# Fitting a small helical binder to a MecI-family regulator

A surface that mixes oily and charged side chains poses a chemical problem: a binder must cover the oily ones without stranding the charges away from water. This site, on a MecI-family transcriptional regulator from Bacteroidota, presented phenylalanines and methionines alongside lysines and glutamates. Every structure and every shift in binding described here came from computation, not experiment.

The target: MKELTKAEEQIMQVLWKLKKGFLKDIVNAMPDPKPAYPTVSTVIRVMVNKKFVGYNTYGKVNEYFPLIRKEDYFKTQMKSMLTSFFGSSWQGFATFFSNSDLSIKELEAIKAQIDKEIKKQKS

The starting 66-residue minibinder: SSEERMAFGTAIIMLLGALLAGPEARKKRKMARKFMDRYRDYFSEEEWRLLERMDDEAAEEIRRRQ

Predicted structure:
Amino acid sequence: MKELTKAEEQIMQVLWKLKKGFLKDIVNAMPDPKPAYPTVSTVIRVMVNKKFVGYNTYGKVNEYFPLIRKEDYFKTQMKSMLTSFFGSSWQGFATFFSNSDLSIKELEAIKAQIDKEIKKQKS
Amino acid sequence: SSEERMAFGTAIIMLLGALLAGPEARKKRKMARKFMDRYRDYFSEEEWRLLERMDDEAAEEIRRRQ
């Protein structure tokens, strides 16, 4: 799966919230300052070609909707970054992400490290 | 949210990995820093302060090895 650019991710976040929308709905839901309609339209066209976004046509206009789930995209991105980070030793972290939950032991280890760091800051 | 938790867990794992990486620590820290910056908006201020402290610890460990 190709990575979303910053502009594409902003539009996907809006579409995941709206579930579906026309170009005007998407632009109206984007944060201020709102981008120009042609700018958003151009990026949406790229996202359609990448199969991130689908559409239905109603007369002269298209209603867009996401083709990928937010959770699936985010999980894939985190897995890709961790795979790149750990390289050949990534199998341990693949098992971790494949289970979809942090283990209680892993959470406790993270918490212990955090507590250790907080204690250092106060000493 | 689920995404915010995944981002924070990923950042913690990357910084711990950099701290323990030995000769690759400098490269691993650079990658962890890029991740933190990209997903800055997913972290609360408290979480960000913790991540910054862990990054400082990794940097100190790298310097001690030189």
């Amino acid at each position: 799966m190709k990575e979303l650019t910053k502009a594409e991710e902003q539009i996907m976040q809006v579409l995941w919230k709206l579930k579906k929308g026309f170009l005007k709905d998407i632009v109206n839901a984007m944060p201020d300052p709102k981008p120009a309609y042609p700018t958003v339209s151009t990026v949406i066209r790229v996202m359609v070609n990448k199969k991130f976004v689908g559409y239905n046509t109603y007369g002269k206009v298209n209603e867009y909707f996401p083709l990928i789930r937010k959770e699936d995209y985010f999980k894939t991105q985190m897995k890709s970054m961790l795979t790149s980070f750990f390289g050949s030793s990534w199998q341990g972290f693949a098992t971790f992400f494949s289970n979809s939950d942090l283990s209680i032991k892993e959470l406790e280890a993270i918490k212990a490290q955090i507590d250790k760091e907080i204690k250092k800051q106060k000493s | 949210s689920s995404e915010e938790r995944m981002a924070f867990g990923t950042a913690i794992i990357m910084l711990l990995g950099a701290l323990l990486a030995g000769p690759e620590a400098r490269k691993k820290r650079k990658m962890a820093r890029k991740f933190m910056d990209r997903y800055r908006d997913y972290f609360s201020e408290e979480e960000w302060r913790l991540l910054e402290r862990m990054d400082d610890e990794a940097a100190e460990e790298i310097r001690r090895r030189q």

Each step made replacements in the template, meaning the best design so far. Replaced residues always belong to the binder.

## Helices 1 and 3

The first step was Met6Gln/Tyr39Phe, in helices 1 and 2. The start had no reliable placement on the target, so neither residue had known partners. The variant was inferior by the score and also unplaced, leaving no contacts to explain why.

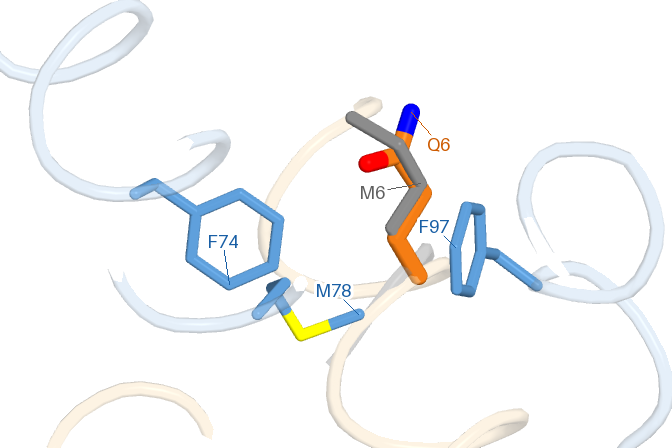
Met6Gln near target Phe74, Met78 and Phe97 in superposed models, with the old side chain gray, the new one orange and target residues blue. Each close-up shows one of several predicted models, with close polar atoms joined by dashes; the discussion ignores those that don't recur across predictions.

Glu57Ile removed a charge from helix 3, again with no known partner. Predicted affinity was lower. The placement remained uncertain, as did the cause.

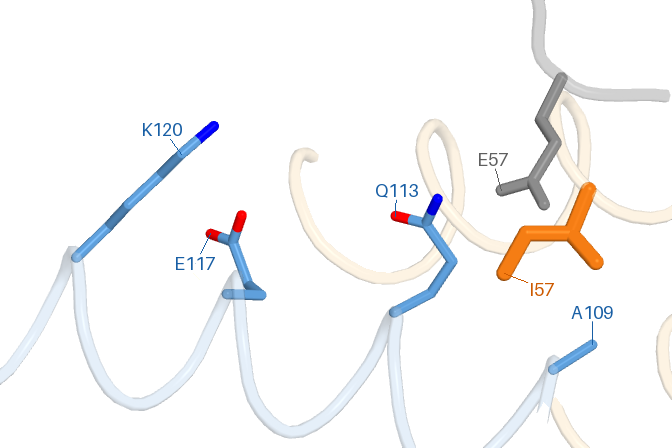
Glu57Ile with target Gln113, Glu117 and Lys120.

Ile12Gln made a helix 1 position polar, its contacts likewise undefined. Predicted affinity was far higher, and this became the template. The binder now had a credible pose, with Gln12 against target Lys111. An amide may suit that charged neighbor better than a branched hydrocarbon.

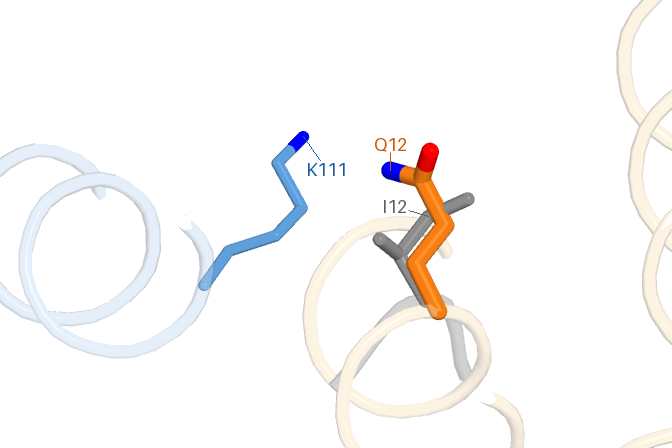
Ile12Gln with target Lys111, in superposed models.

Glu3Asp shortened a helix 1 residue that lay against target Phe74, near the like charge of target Glu71. The result was far inferior by the score, and the pose became uncertain. Since the charge was preserved, glutamate's reach probably mattered.

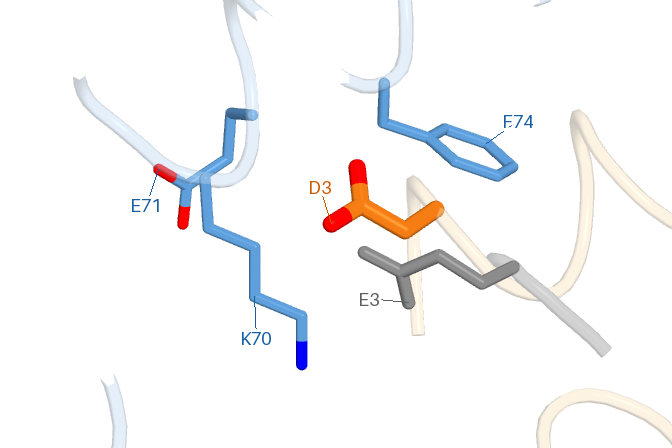
Glu3Asp with target Lys70, Glu71 and Phe74.

In Met14Phe/Glu24Arg, the helix 1 methionine had nestled against target Met81, Leu82 and Phe85, while the loop glutamate grazed target Ser89. Predicted affinity was much lower, with no dependable pose. A rigid ring may have fitted poorly, though the charge reversal could also have been responsible.

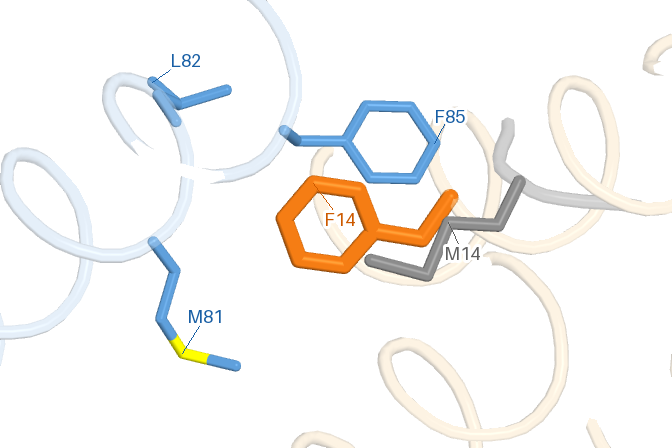
Met14Phe with target Met81, Leu82 and Phe85.

Gln12Leu/Leu16Phe altered two helix 1 residues touching target Lys111, with Leu16 also reaching target Ile118. By the score, the pair was far inferior. The binder lost its defined position, as it had lacked one with isoleucine at 12, although the added ring might have contributed.

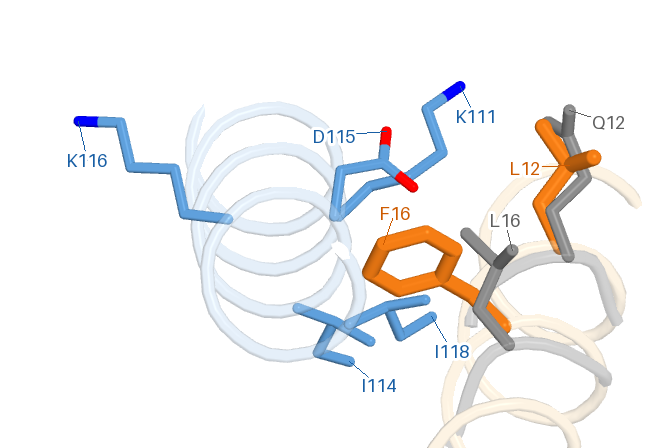
Gln12Leu/Leu16Phe with target Lys111, Ile114 and Ile118, in superposed models.

## Helix 2, the loop and helix 1

Lys28Tyr/Tyr39Ala both fell in helix 2. Lys28 had rested on target Phe85 and hydrogen-bonded to its backbone, while Tyr39 covered target Phe74, Met78 and Met81. Predicted affinity was far lower, and no clear pose survived. Losing either the bond or the aromatic cover could explain it.

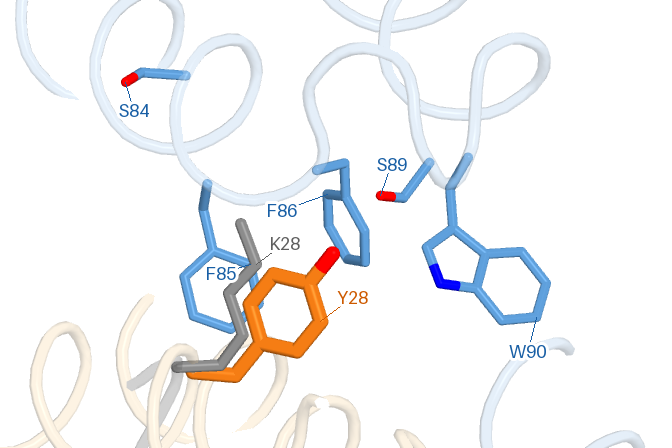
Lys28Tyr with target Ser84, Phe85 and Phe86, in superposed models.

Leu20Ile/Arg38Val changed a loop leucine lying against target Trp90, Ile114, Glu117 and Ile118, and an arginine salt-bridged to target Glu9. This variant proved far inferior by the score and could not be placed reliably. Valine cannot form that bridge, and isoleucine branches differently, so both were suspects.

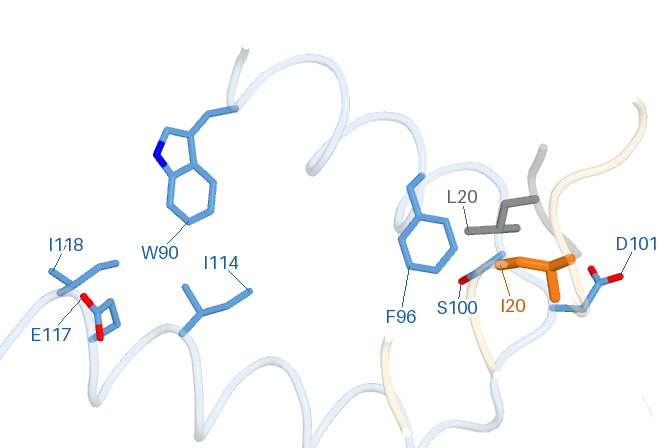
Leu20Ile with target Trp90, Ile114, Glu117 and Ile118.

Glu3Asp/Met6Ile shortened the glutamate beside target Phe74 and replaced a methionine touching target Phe74, Lys75 and Leu107. Predicted affinity was much lower, with the pose unresolved. Aspartate had done this alone, so little could be learned about isoleucine.

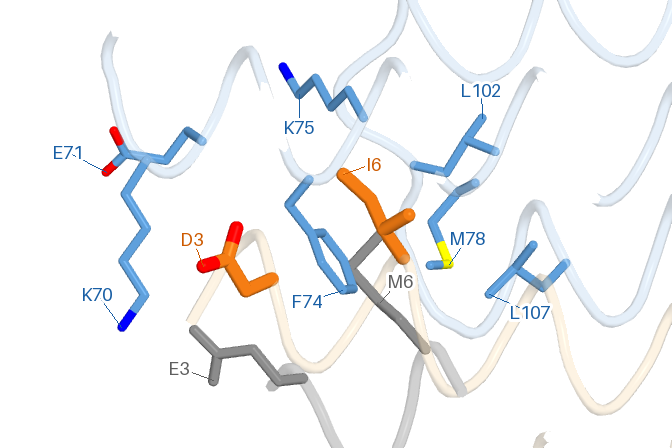
Glu3Asp/Met6Ile with target Glu71, Phe74, Lys75 and Leu107.

Ser2Asp/Gln12Arg involved a serine brushing target Ile104 and the glutamine on target Lys111. The design was far inferior by the score and had no settled placement. Arginine may have repelled the lysine, but aspartate's share was unknown.

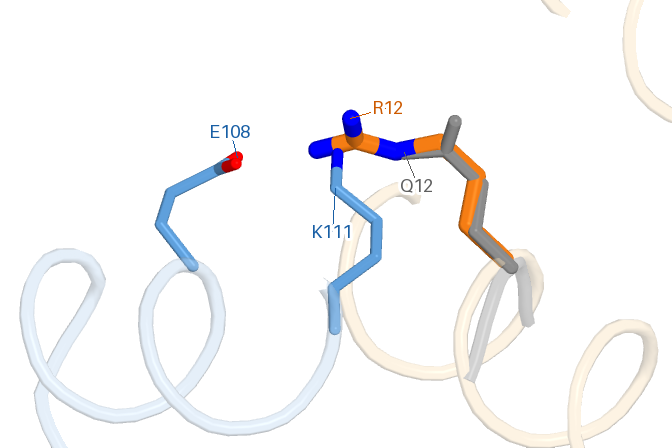
Gln12Arg with target Glu108 and Lys111, in superposed models.

Leu19Lys/Asp55Tyr replaced a helix 1 leucine on target Ile118 and a helix 3 aspartate with no lasting target partner. Predicted affinity was higher, and the template took both replacements. Lys19 still touched Ile118, presumably through its hydrocarbon stem, while Tyr55 found no steady partner.

Binder Leu20 gained target Phe93, and Ala21 formed a backbone hydrogen bond to target Gln121. Meanwhile, binder Met6 and Met14 lost target Leu107 and Leu82, respectively. A better-seated loop may explain the gain, which neither replacement could claim alone.

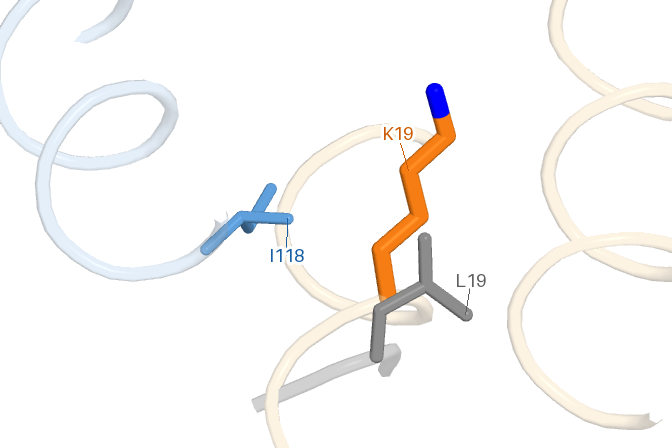
Leu19Lys with target Ile118.

## The edges of the site

Glu3Leu removed a carboxylate that now hydrogen-bonded to the backbone of target Glu71, from a side chain touching both that residue and target Phe74. Predicted affinity was far lower, and the pose was no longer trustworthy. Together with aspartate, this suggested that the position needed both length and a polar tip.

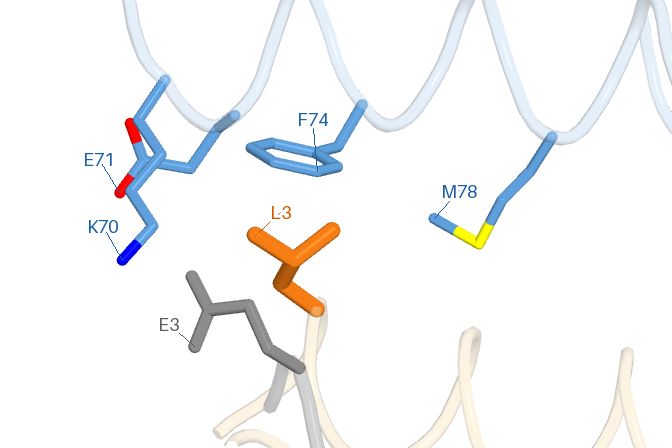
Glu3Leu with target Lys70, Glu71 and Phe74.

Met31Phe/Glu61Asp changed a helix 2 methionine on target Phe85 and a helix 3 glutamate salt-bridged to target Lys122. The score rated it far inferior. Phe31 touched target Ser84 and Phe85, and binder Met14 regained target Leu82, but Asp61 only skimmed Lys122 and the Ala21 hydrogen bond disappeared. The lost polar links may have outweighed the added packing.

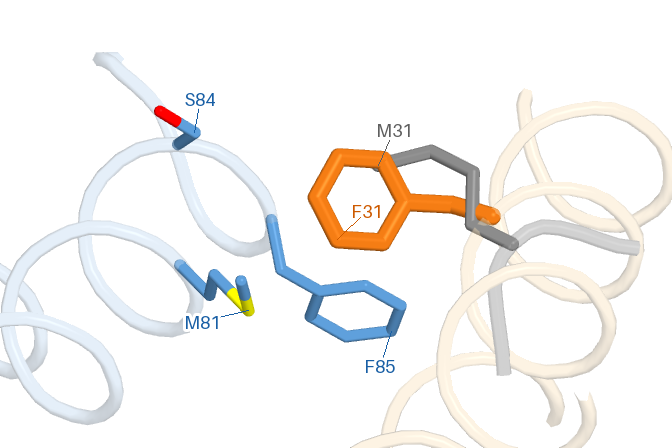
Met31Phe with target Met81, Ser84 and Phe85.

Leu20Ile/Glu61Lys altered that same salt bridge and the leucine now tucked among target Phe86, Trp90, Phe93, Ile114, Glu117 and Ile118. Predicted affinity was much lower. Ile20 lost Phe86, Phe93 and Ile114, Lys61 had no stable partner, and the Ala21 bond vanished. Poorer pocket filling and the reversed charge were both plausible causes.

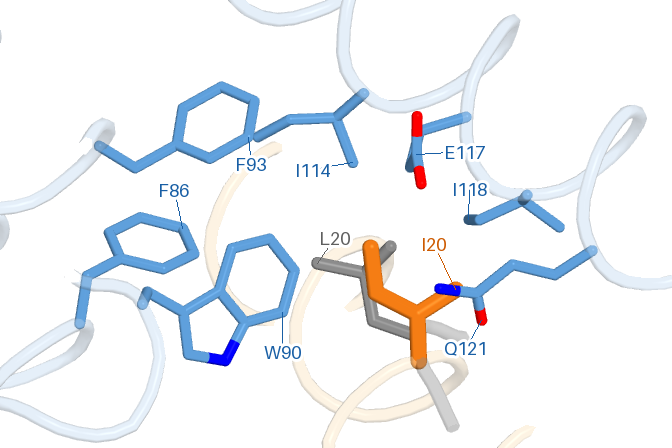
Leu20Ile with target Phe86, Trp90, Phe93 and Ile114.

Glu3Lys/Gly9Met replaced the glutamate beside target Glu71 and Phe74, and a helix 1 glycine just reaching target Leu107. It was far inferior by the score, without a convincing pose. Methionine may have crowded the interface, although every replacement of Glu3 had now accompanied a lost pose.

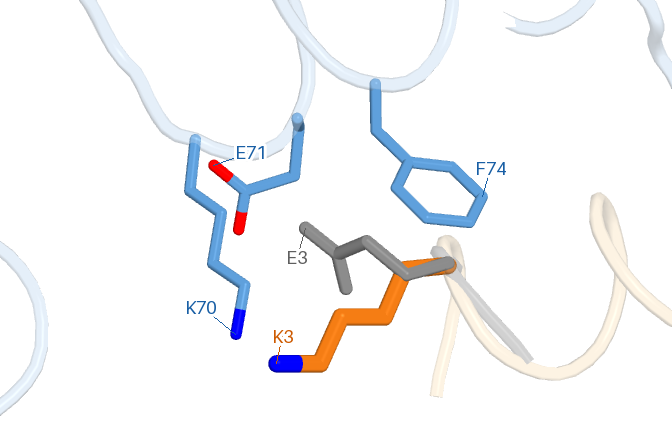
Glu3Lys with target Lys70, Glu71 and Phe74, in superposed models.

## Around target Phe74 and Ile118

Tyr39Val removed the ring covering target Phe74, Met78 and Met81. Predicted affinity was far lower, and the placement became doubtful. Valine, like alanine earlier, was probably too small to span this patch, and it also favors helices poorly.

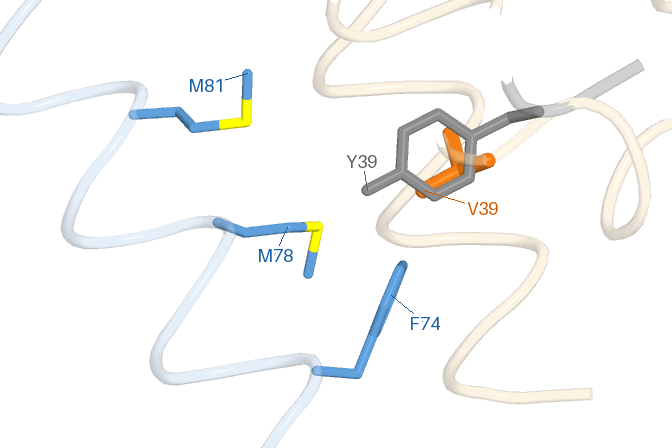
Tyr39Val with target Phe74, Met78 and Met81.

Lys19Glu/Leu20Met changed the lysine on target Ile118 and the neighboring leucine in the pocket by target Trp90. By the score, this was far inferior. Glu19 held no steady contact, and Met20 kept only Ile118. The Ala21 bond, the Glu61 bridge and binder Ile13's contact with target Phe97 all disappeared. This end had apparently loosened, through either replacement or both.

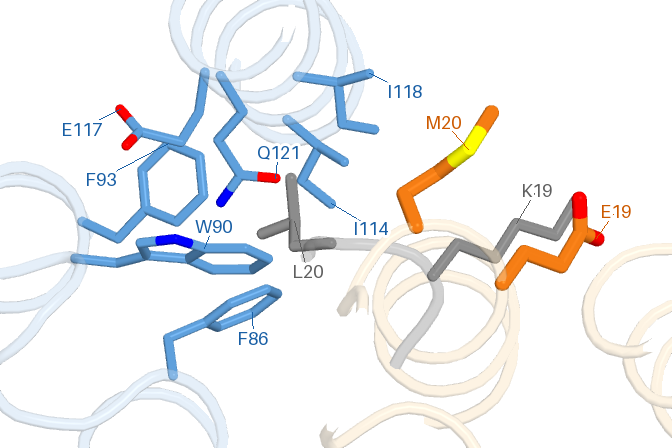
Lys19Glu/Leu20Met with target Trp90, Phe93, Glu117 and Ile118.

Ala7Leu/Met31Gln replaced a helix 1 alanine on target Phe74 and the methionine on target Phe85. The variant was superior by the score, and both replacements were kept. Leu7 reached target Met78 as well as Phe74, while Gln31 stayed on Phe85.

Binder Glu3 gained a salt bridge to target Lys70, Met6 reached Met78, and Arg38 hydrogen-bonded to the backbone of target Leu4. Binder Tyr39 gave up Phe74 and Met78. Leucine may have taken over that patch, though its effect was not separated from glutamine's.

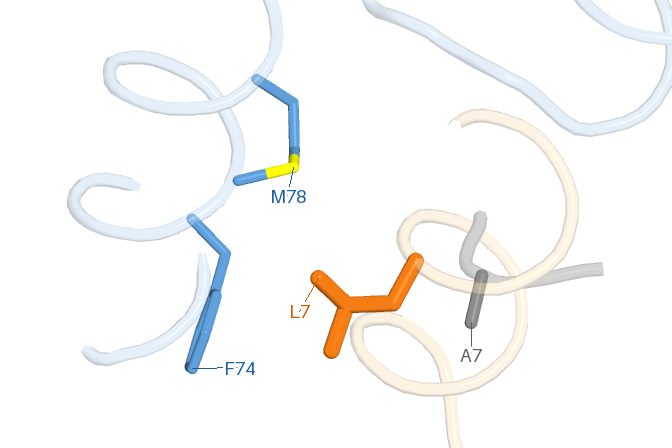
Ala7Leu with target Phe74 and Met78.

## The whole interface

That design was the best overall, with a confidently modelled interface and far higher predicted affinity than the start. It carried Ala7Leu/Ile12Gln/Leu19Lys/Met31Gln/Asp55Tyr.

Its sequence: SSEERMLFGTAQIMLLGAKLAGPEARKKRKQARKFMDRYRDYFSEEEWRLLERMYDEAAEEIRRRQ

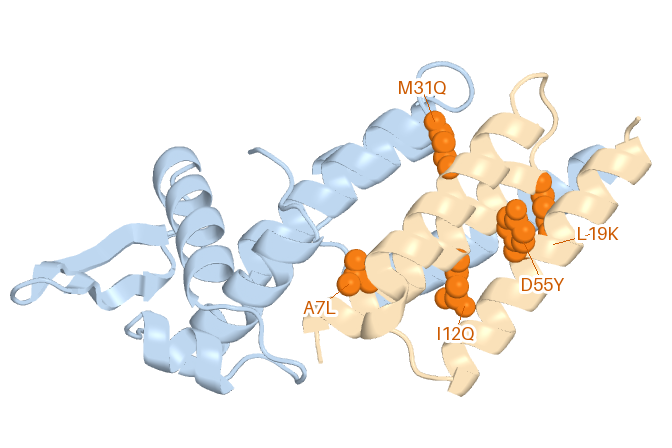
The final complex, with the target pale blue, the binder pale orange and side chains differing from the start as orange spheres.

The predictions favored a nonpolar center. Binder Met6, Leu7, Ile13, Met14 and Phe35 covered the target surface formed by Phe74, Met78, Met81, Leu82, Phe85, Phe86 and Phe97, while Leu16 and Leu20 met target Ile118. At 20, beside target Trp90, leucine was preferred to isoleucine or methionine, though always in paired replacements.

Around that center, they favored long polar side chains on the binder: Gln12 against target Lys111, Glu3 paired with target Lys70, Arg38 with target Glu9, and Glu61 with target Lys122. Binder Lys28 hydrogen-bonded to the target's Phe85 backbone, Tyr42 to target Glu9 and Gln13, and Ala21 to target Gln121.

The predictions argued against shortening either glutamate or removing its negative charge, and against hydrophobic or positive residues at 12. They also disfavored shrinking Tyr39, at least while it covered target Phe74 and Met78. The clearest single-replacement evidence supported glutamine at 12, glutamate at 3 and, before Leu7 arrived, tyrosine at 39.